Shaping a nanobody against a DUF2007 domain-containing protein

The target is a DUF2007 domain-containing protein from Bacillota, possibly one domain of a longer chain. The site is a helical face bordered by a strand and the C-terminal tail.

Target sequence: MSGDEKGNRPVVIASFLDPNEAHIFRGMLESEGIEAFVYHERSATIMPITISGVQVAVREKDLDIARSLLEEIRSG

Starting nanobody: QVQLQESGGGLVQAGGSLRLSCAASGTRVSTNTMGWYRQAPGKEREFVAAIYTDGSTLYADSVKGRFTISRDNAKNTVYLQMNSLKPEDTAVYYCAVIRLGPSLRGLYYYWGQGTQVTVSS

Backbone model:
């Protein structure tokens, strides 16, 4: 059962040292119809390993689509 | 191979306008995120504007309301219309194709040669 609760939680898919790069990447996702969120702080309670920088997340329900788009953007 | 050639730079008085062009080859501007960056002497290269595949745009706060990025897909060219120019806009302006880097921790850029914009007070 995939409930709204599980499908709605944000999952980090990329991390950037430069905040401008994070916002540019968010725009890339949103231009393809994927809602994206930018976090400047890492919540230690969500991640056992904290990655410094600016994180970009998508809703869990969008992970498969987001990963497919990432491969398309990288490969050209 | 991706190649970008900027043009349209020059000397202009504060309050003036310039339009930069970026002619692309080896890729299509319509299928890529395209951007403009600038670098002033002694400073790091900084983001100015981007246009995405769907035509939506993003601007740095310092240029919002004054600069407009656009593209002409038939000419494979991206533009930056710069209005109400200020001395602090003086820089070399670079066109870029913006892609995702292989590690997913940074963007990857194909850069043009740059065009000088000088705004006198």
């Amino acid at each position: 059962m995939s409930g709204d609760e599980k499908g709605n939680r944000p999952v980090v898919i990329a991390s950037f040292l430069d905040p401008n790069e994070a916002h540019i990447f968010r725009g890339m996702l949103e231009s393809e119809g994927i809602e994206a969120f930018v976090y400047h702080e890492r919540s230690a309670t969500i991640m056992p390993i904290t990655i410094s920088g600016v994180q970009v997340a998508v809703r869990e329900k969008d992970l498969d689509i987001a990963r497919s788009l990432l491969e398309e953007i990288r490969s050209g | 191979q991706v190649q970008l050639q900027e043009s349209g730079g020059g000397l202009v008085q504060a309050g003036g306008s310039l339009r930069l062009s970026c002619a692309a080859s080896g890729t299509r501007v319509s299928t890529n995120t395209m951007g403009w960056y600038r670098q002033a002497p002694g400073k790091e290269r900084e983001f100015v504007a981007a246009i995405y595949t769907d035509g939506s745009t993003l601007y740095a706060d310092s240029v919002k309301g004054r600069f407009t990025i656009s593209r002409d897909n038939a000419k494979n060219t991206v533009y930056l219309q710069m209005n109400s120019l200020k001395p602090e806009d003086t820089a070399v302006y670079y066109c870029a194709v913006i892609r995702l880097g292989p590690s997913l921790r940074g963007l990857y850029y194909y850069w043009g040669q740059g065009t000088q914009v000088t705004v006198s007070s």

Both chains are numbered sequentially, without an antibody numbering scheme. The target's main helix presents hydrophobic Ile24, Phe25 and Met28 between acidic Glu21 and Glu32. Nearby are the strand from Ile13 to Phe16 and the end of the chain, Leu70 to Gly76. All structures and outcomes here are computed, not measured, with each effect coming from a comparison of predicted interfaces.

The first variant is Y52F+T53R, in the binder's CDR2. Tyr52 hydrogen-bonds to the backbone of target Ile24 and rests on Gly27, Met28 and Ser31, while Thr53 hydrogen-bonds to Glu32. If these changes were made, binding would probably improve, and the pair becomes the running best. Phe52 lies against Ile24, Gly27 and Met28, and Arg53 forms a salt bridge with Glu32. A nonpolar ring on a hydrophobic patch and a cation beside an acid both make sense, though neither can be credited alone.

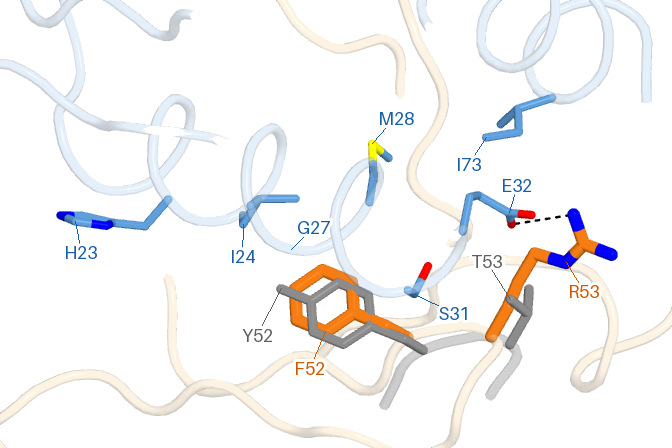
Y52F+T53R near target Ile24, Gly27, Met28 and Glu32, with old side chains gray, new ones orange and target residues blue. These views use one predicted model apiece and draw its polar contacts as dashes; only those that persist from model to model count as bonds in the text.

Next comes R99Y+Y109R, in CDR3. Binder Arg99 only grazes target Met28, Ile73 and Gly76, and Tyr109 hydrogen-bonds to Glu21. The pair is likely neutral for binding, so the running best stays. Tyr99 settles on Ile73 and Arg109 makes a salt bridge with Glu21. The pose also shifts, bringing CDR1 onto the target's tail while binder Ile98 loses its packing on Met28 and Arg53 its packing on Glu32. The gains and losses may simply cancel.

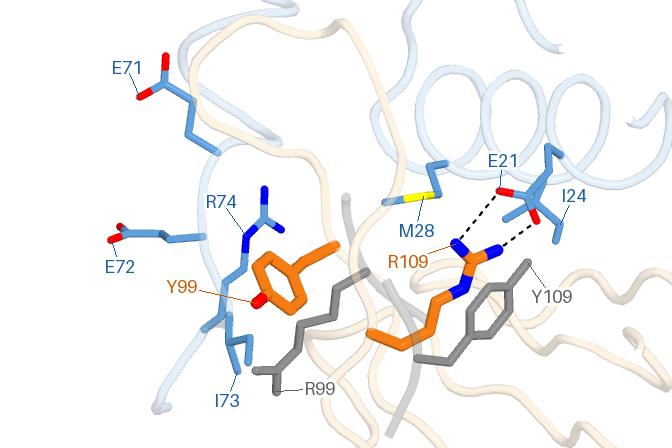
R99Y+Y109R with target Glu21, Met28, Ile73 and their neighbors.

L100V+L107R replaces two CDR3 leucines. Leu100 sits against target Phe25, Leu70 and Arg74, and Leu107 against Phe16, Glu21 and Ile24. Here the model expects binding to fall, and the pair is dropped. Val100 still finds hydrophobic partners in Phe25, Met28, Leu70 and Ile73, but Arg107 holds no stable contact, even with Glu21 nearby. Putting a charge into a largely nonpolar niche is the likelier cause, although the changes are not separated.

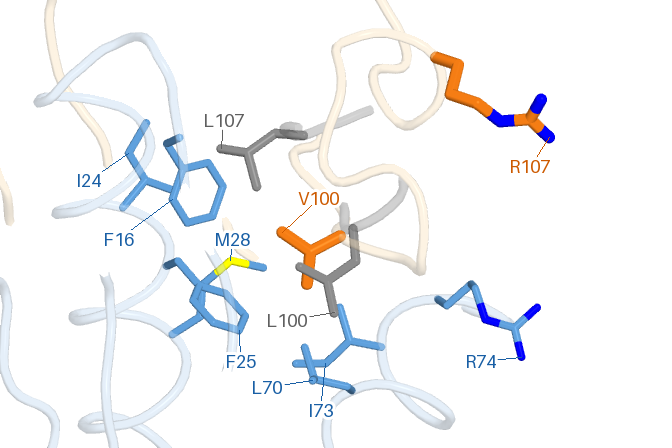
L100V+L107R with target Phe16, Ile24, Phe25 and Leu70.

G106S adds a small polar side chain in CDR3, where the glycine brushes target Phe16 and Glu21. With it, the binder appears in the model to bind just as tightly, and the change is not kept. The serine stays as peripheral as the glycine, and a new contact between binder Leu104 and target Leu70 brings no evident gain.

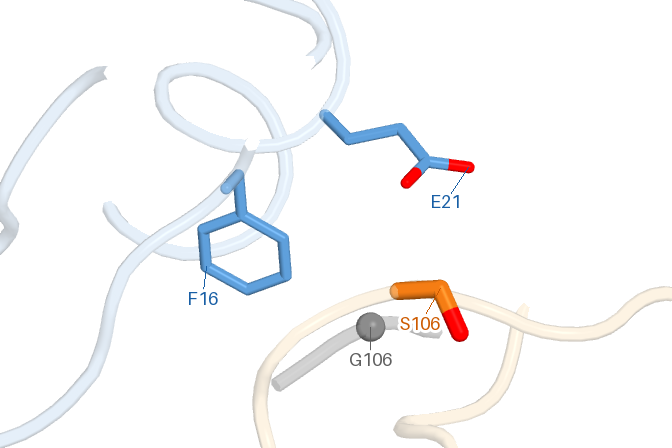
G106S beside target Phe16 and Glu21.

D54S+L58Y returns to CDR2, where Asp54 leans on target Ser31 and Leu58 on His23 and Ile24. Predicted binding would probably be untouched, so the running best stands. Ser54 and Arg53 now hydrogen-bond through their backbones to Ser31, and Tyr58 adds a hydrogen bond to Asn20 while keeping the leucine's partners. Such bonds at the rim may do little more than replace bonds to water.

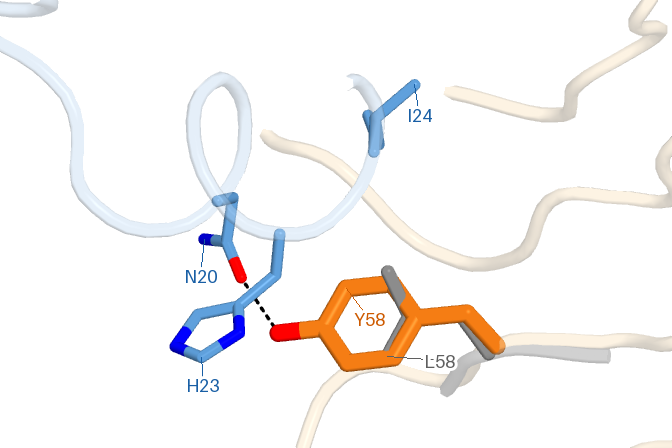
L58Y with target Asn20, His23 and Ile24.

L58F puts a plain aromatic ring in place of the same leucine over target His23 and Ile24. It is likely neutral for predicted binding and is not adopted. Phe58 keeps both partners and reaches Asn20, so extra surface here seems to add little.

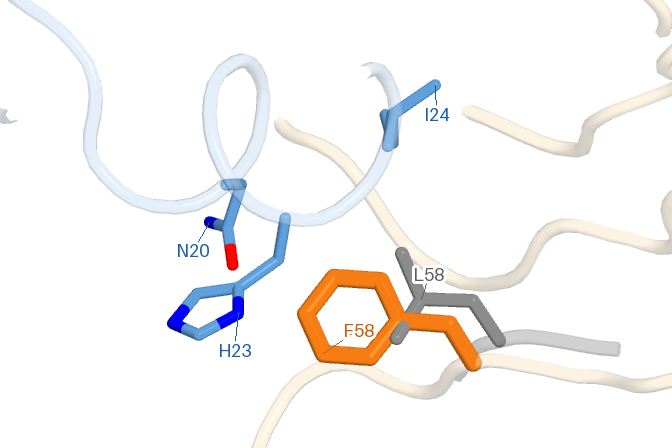
L58F with target Asn20, His23 and Ile24.

L104V shortens a CDR3 residue that, in the running best, only skims target Ile13, Ala14, Ser15 and Arg74. The model expects binding to hold, and the leucine stays. Val104 rests on Ala14, apparently too modest a contact to matter.

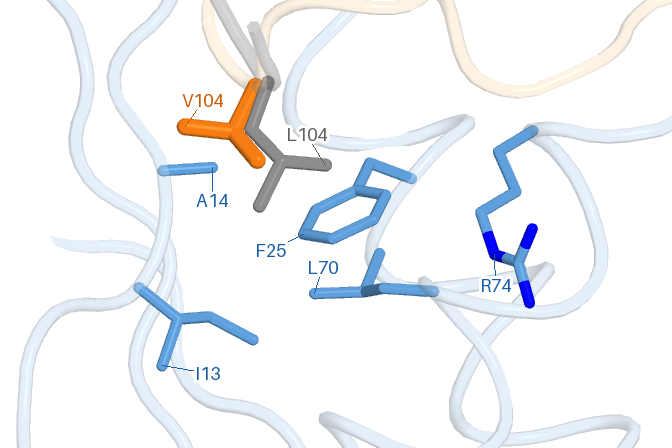
L104V with target Ile13, Ala14, Leu70 and Arg74.

Y109E puts an acid where the binder's tyrosine hydrogen-bonds to target Glu21. The modelled binder appears to bind less tightly, and the change is rejected. Glu109 has no lasting contact with the target. Tyrosine and arginine can both donate a hydrogen bond to Glu21, whereas a carboxylate cannot and would probably be repelled.

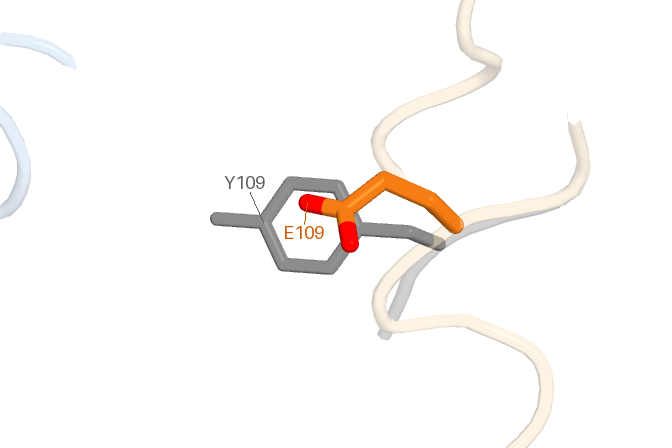
Y109E, with the old binder laid onto the new pose and no target residue near enough to draw.

L58I+G106L alters the binder's leucine on target His23 and Ile24 and its glycine at the edge of Phe16 and Glu21. Predicted binding would probably stay about the same, and neither change is carried forward. Ile58 keeps the same partners, and Leu106 only brushes Phe16. Position 58 seems indifferent among sizeable hydrophobic residues, and the added bulk at 106 finds nothing to fill.

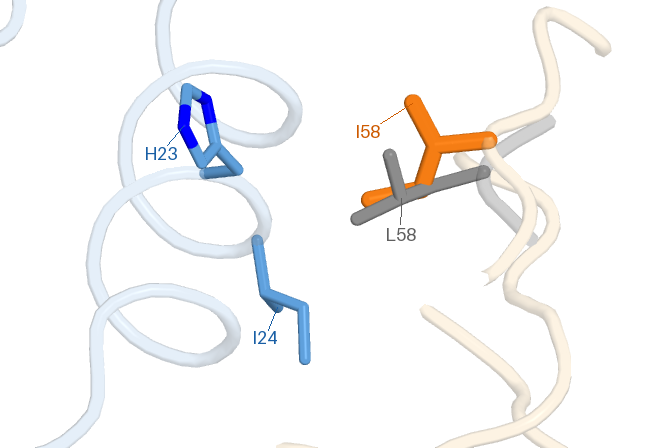
L58I against target His23 and Ile24.

F52S+L104T introduces two small hydroxyl-bearing residues. Binder Phe52 covers target Ile24, Gly27 and Met28, while Leu104 lies loosely by the strand and Arg74. The pair is likely detrimental to predicted binding and is discarded. Ser52 hardly reaches the helix, Thr104 remains marginal, and Arg53 loses its packing on Glu32. New hydrogen bonds from binder Asp54 to Ser31 do not compensate. Losing the ring is the more plausible cause, since it had much more contact to give up, but the threonine is not tested alone.

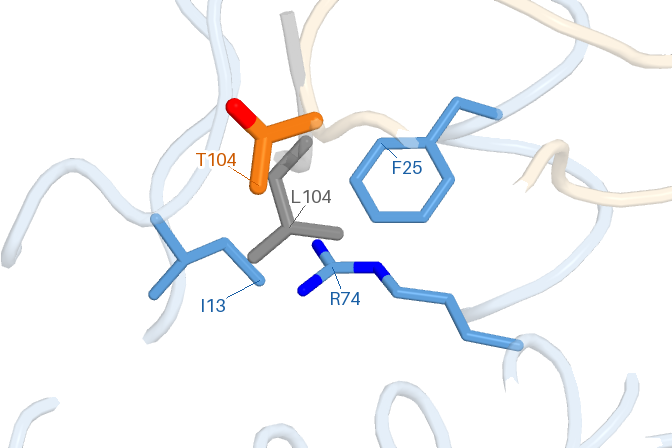
L104T with target Ile13, Phe25 and Arg74.

L104I swaps the binder's loosely placed leucine, near the target's strand and Arg74, for its isomer. The model expects no real difference in binding, and the running best is unchanged. Like valine, isoleucine touches Ala14, which suggests that reshaping an aliphatic side chain achieves little here.

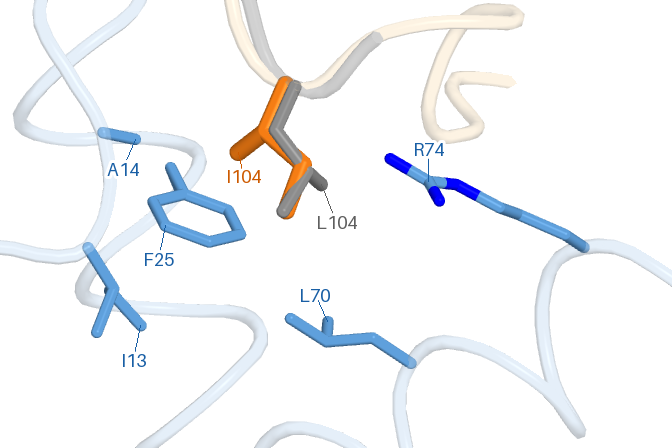
L104I with target Ile13, Ala14, Leu70 and Arg74.

I98K+L104V combines that loose position with Ile98, a CDR3 residue lying on target Ile24 and Met28. The binder is predicted to bind far less tightly, and the variant is dropped. The model cannot place it reliably, so there are no new contacts to interpret. Because L104V alone is neutral, the lysine is the likely culprit, presumably because its charge would be buried against the hydrophobic face of the helix.

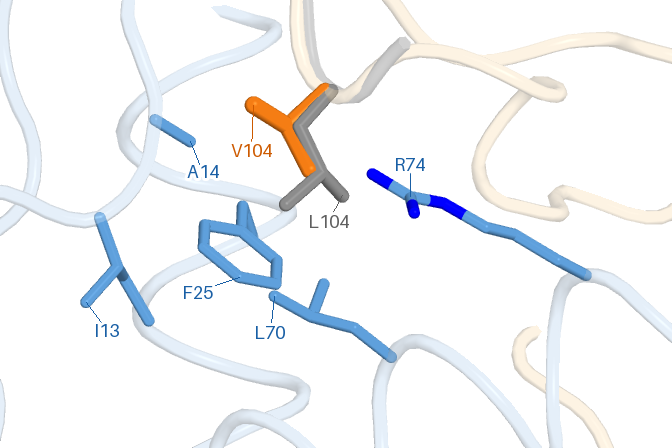
L104V with target Ile13, Ala14, Leu70 and Arg74.

L104N offers an amide in place of the leucine that skims target Ile13, Ala14, Ser15 and Arg74. With this change, predicted binding would probably improve, and it joins the running best. Asn104 hydrogen-bonds to the Ile13 backbone and to Arg74, rests on Ala14, and pairs its own backbone with that of Ser15. Binder Leu100 also gains backbone pairing with Ile73 and Ser75, and the Gly101 backbone bonds to Arg74. An amide both donates and accepts hydrogen bonds, so it seems to tie the loop to strand and tail in a way the aliphatic residues cannot.

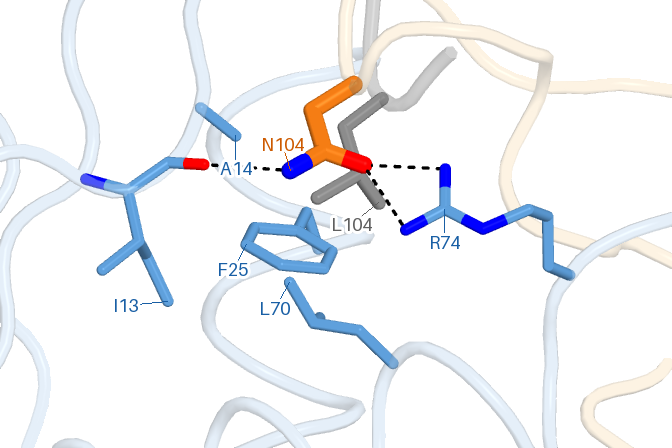
L104N with target Ile13, Ala14, Leu70 and Arg74.

G106S is now tried with Asn104 in place, where the glycine lightly touches target Ser15, Phe16 and Glu21. It is likely beneficial for predicted binding and is carried forward. The serine itself still only grazes Phe16 and Glu21. Elsewhere, the backbone of binder Pro102 gains a hydrogen bond to Arg74, and Arg105 loses one to Ser15. The contacts do not clearly explain the gain. Since the same change was neutral beside Leu104, serine may help by steadying the loop shape that Asn104 sets up.

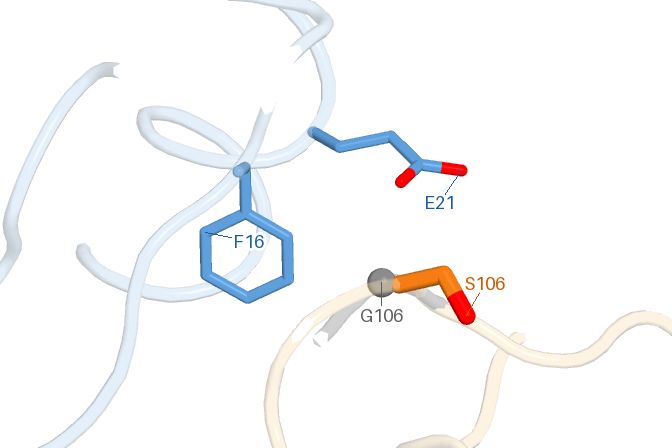
G106S beside target Phe16 and Glu21.

N104G removes the binder's amide that links the target's Ile13 backbone to Arg74. The model expects binding to fall, so the asparagine stays. Gly104 merely brushes Ala14, Ser15 and Phe16. Farther away, binder Arg53 and Arg99 lose bonds to target Glu72, and Phe52 loses its contact with Ser31. This supports the idea that the asparagine anchors more than its immediate surroundings.

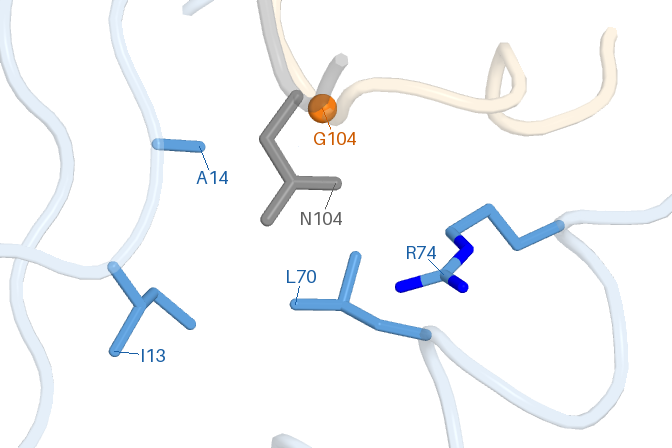
N104G with target Ile13, Ala14, Leu70 and Arg74.

R53T+N104G removes that same amide along with the CDR2 arginine, which in the running best forms salt bridges with target Glu32 and Glu72. The binder appears in the model to bind less tightly, and the pair is rejected. Thr53 hydrogen-bonds to Ser31 instead, Gly104 again makes only glancing contact, and binder Arg99 lets go of Glu72, Ile73 and Ser75. As N104G is already unfavorable alone, the arginine's own contribution remains unresolved.

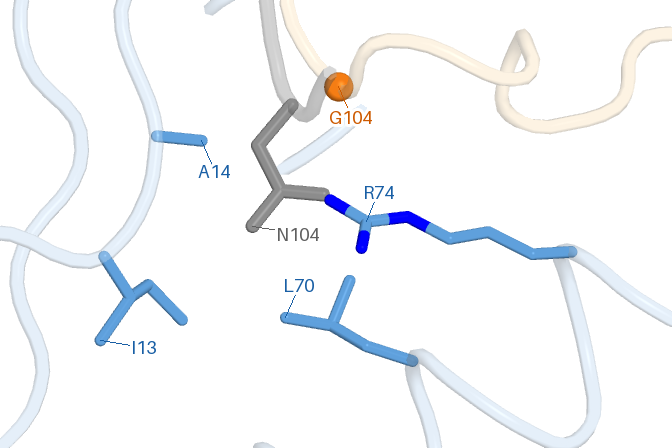
N104G with target Ile13, Ala14, Leu70 and Arg74.

The best design overall is Y52F+T53R+L104N+G106S. It is predicted to bind far better than the start, and its interface is modelled with confidence.

Final sequence: QVQLQESGGGLVQAGGSLRLSCAASGTRVSTNTMGWYRQAPGKEREFVAAIFRDGSTLYADSVKGRFTISRDNAKNTVYLQMNSLKPEDTAVYYCAVIRLGPSNRSLYYYWGQGTQVTVSS

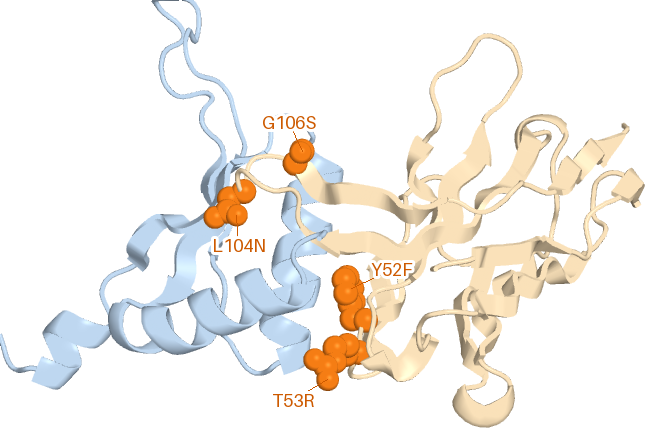
The final complex, with the target pale blue, the binder pale orange and the side chains that differ from the start as orange spheres.

The predictions favor a binder that covers the target's helix with hydrophobic side chains and secures the edges with well-placed polar ones. Binder Phe52 and Ile98 cover Ile24 and Met28, Leu107 sits by Phe16 and Ile24, and Leu100 meets Phe25 and Leu70, although valine can also reach them. At the edges, the preferred residues are asparagine at 104 to join the strand and Arg74, serine at 106 once that asparagine is present, and a hydrogen-bond donor at 109 for Glu21. Arginine at 53 suits Glu32 and Glu72, though its benefit is never isolated.

The predictions argue against lysine at 98, an acid at 109 and glycine in place of Asn104, and, on the weaker evidence of paired changes, against arginine at 107 or a small polar residue at 52. Exchanging one hydrophobic side chain for another at 58 or 104 is expected to bring little.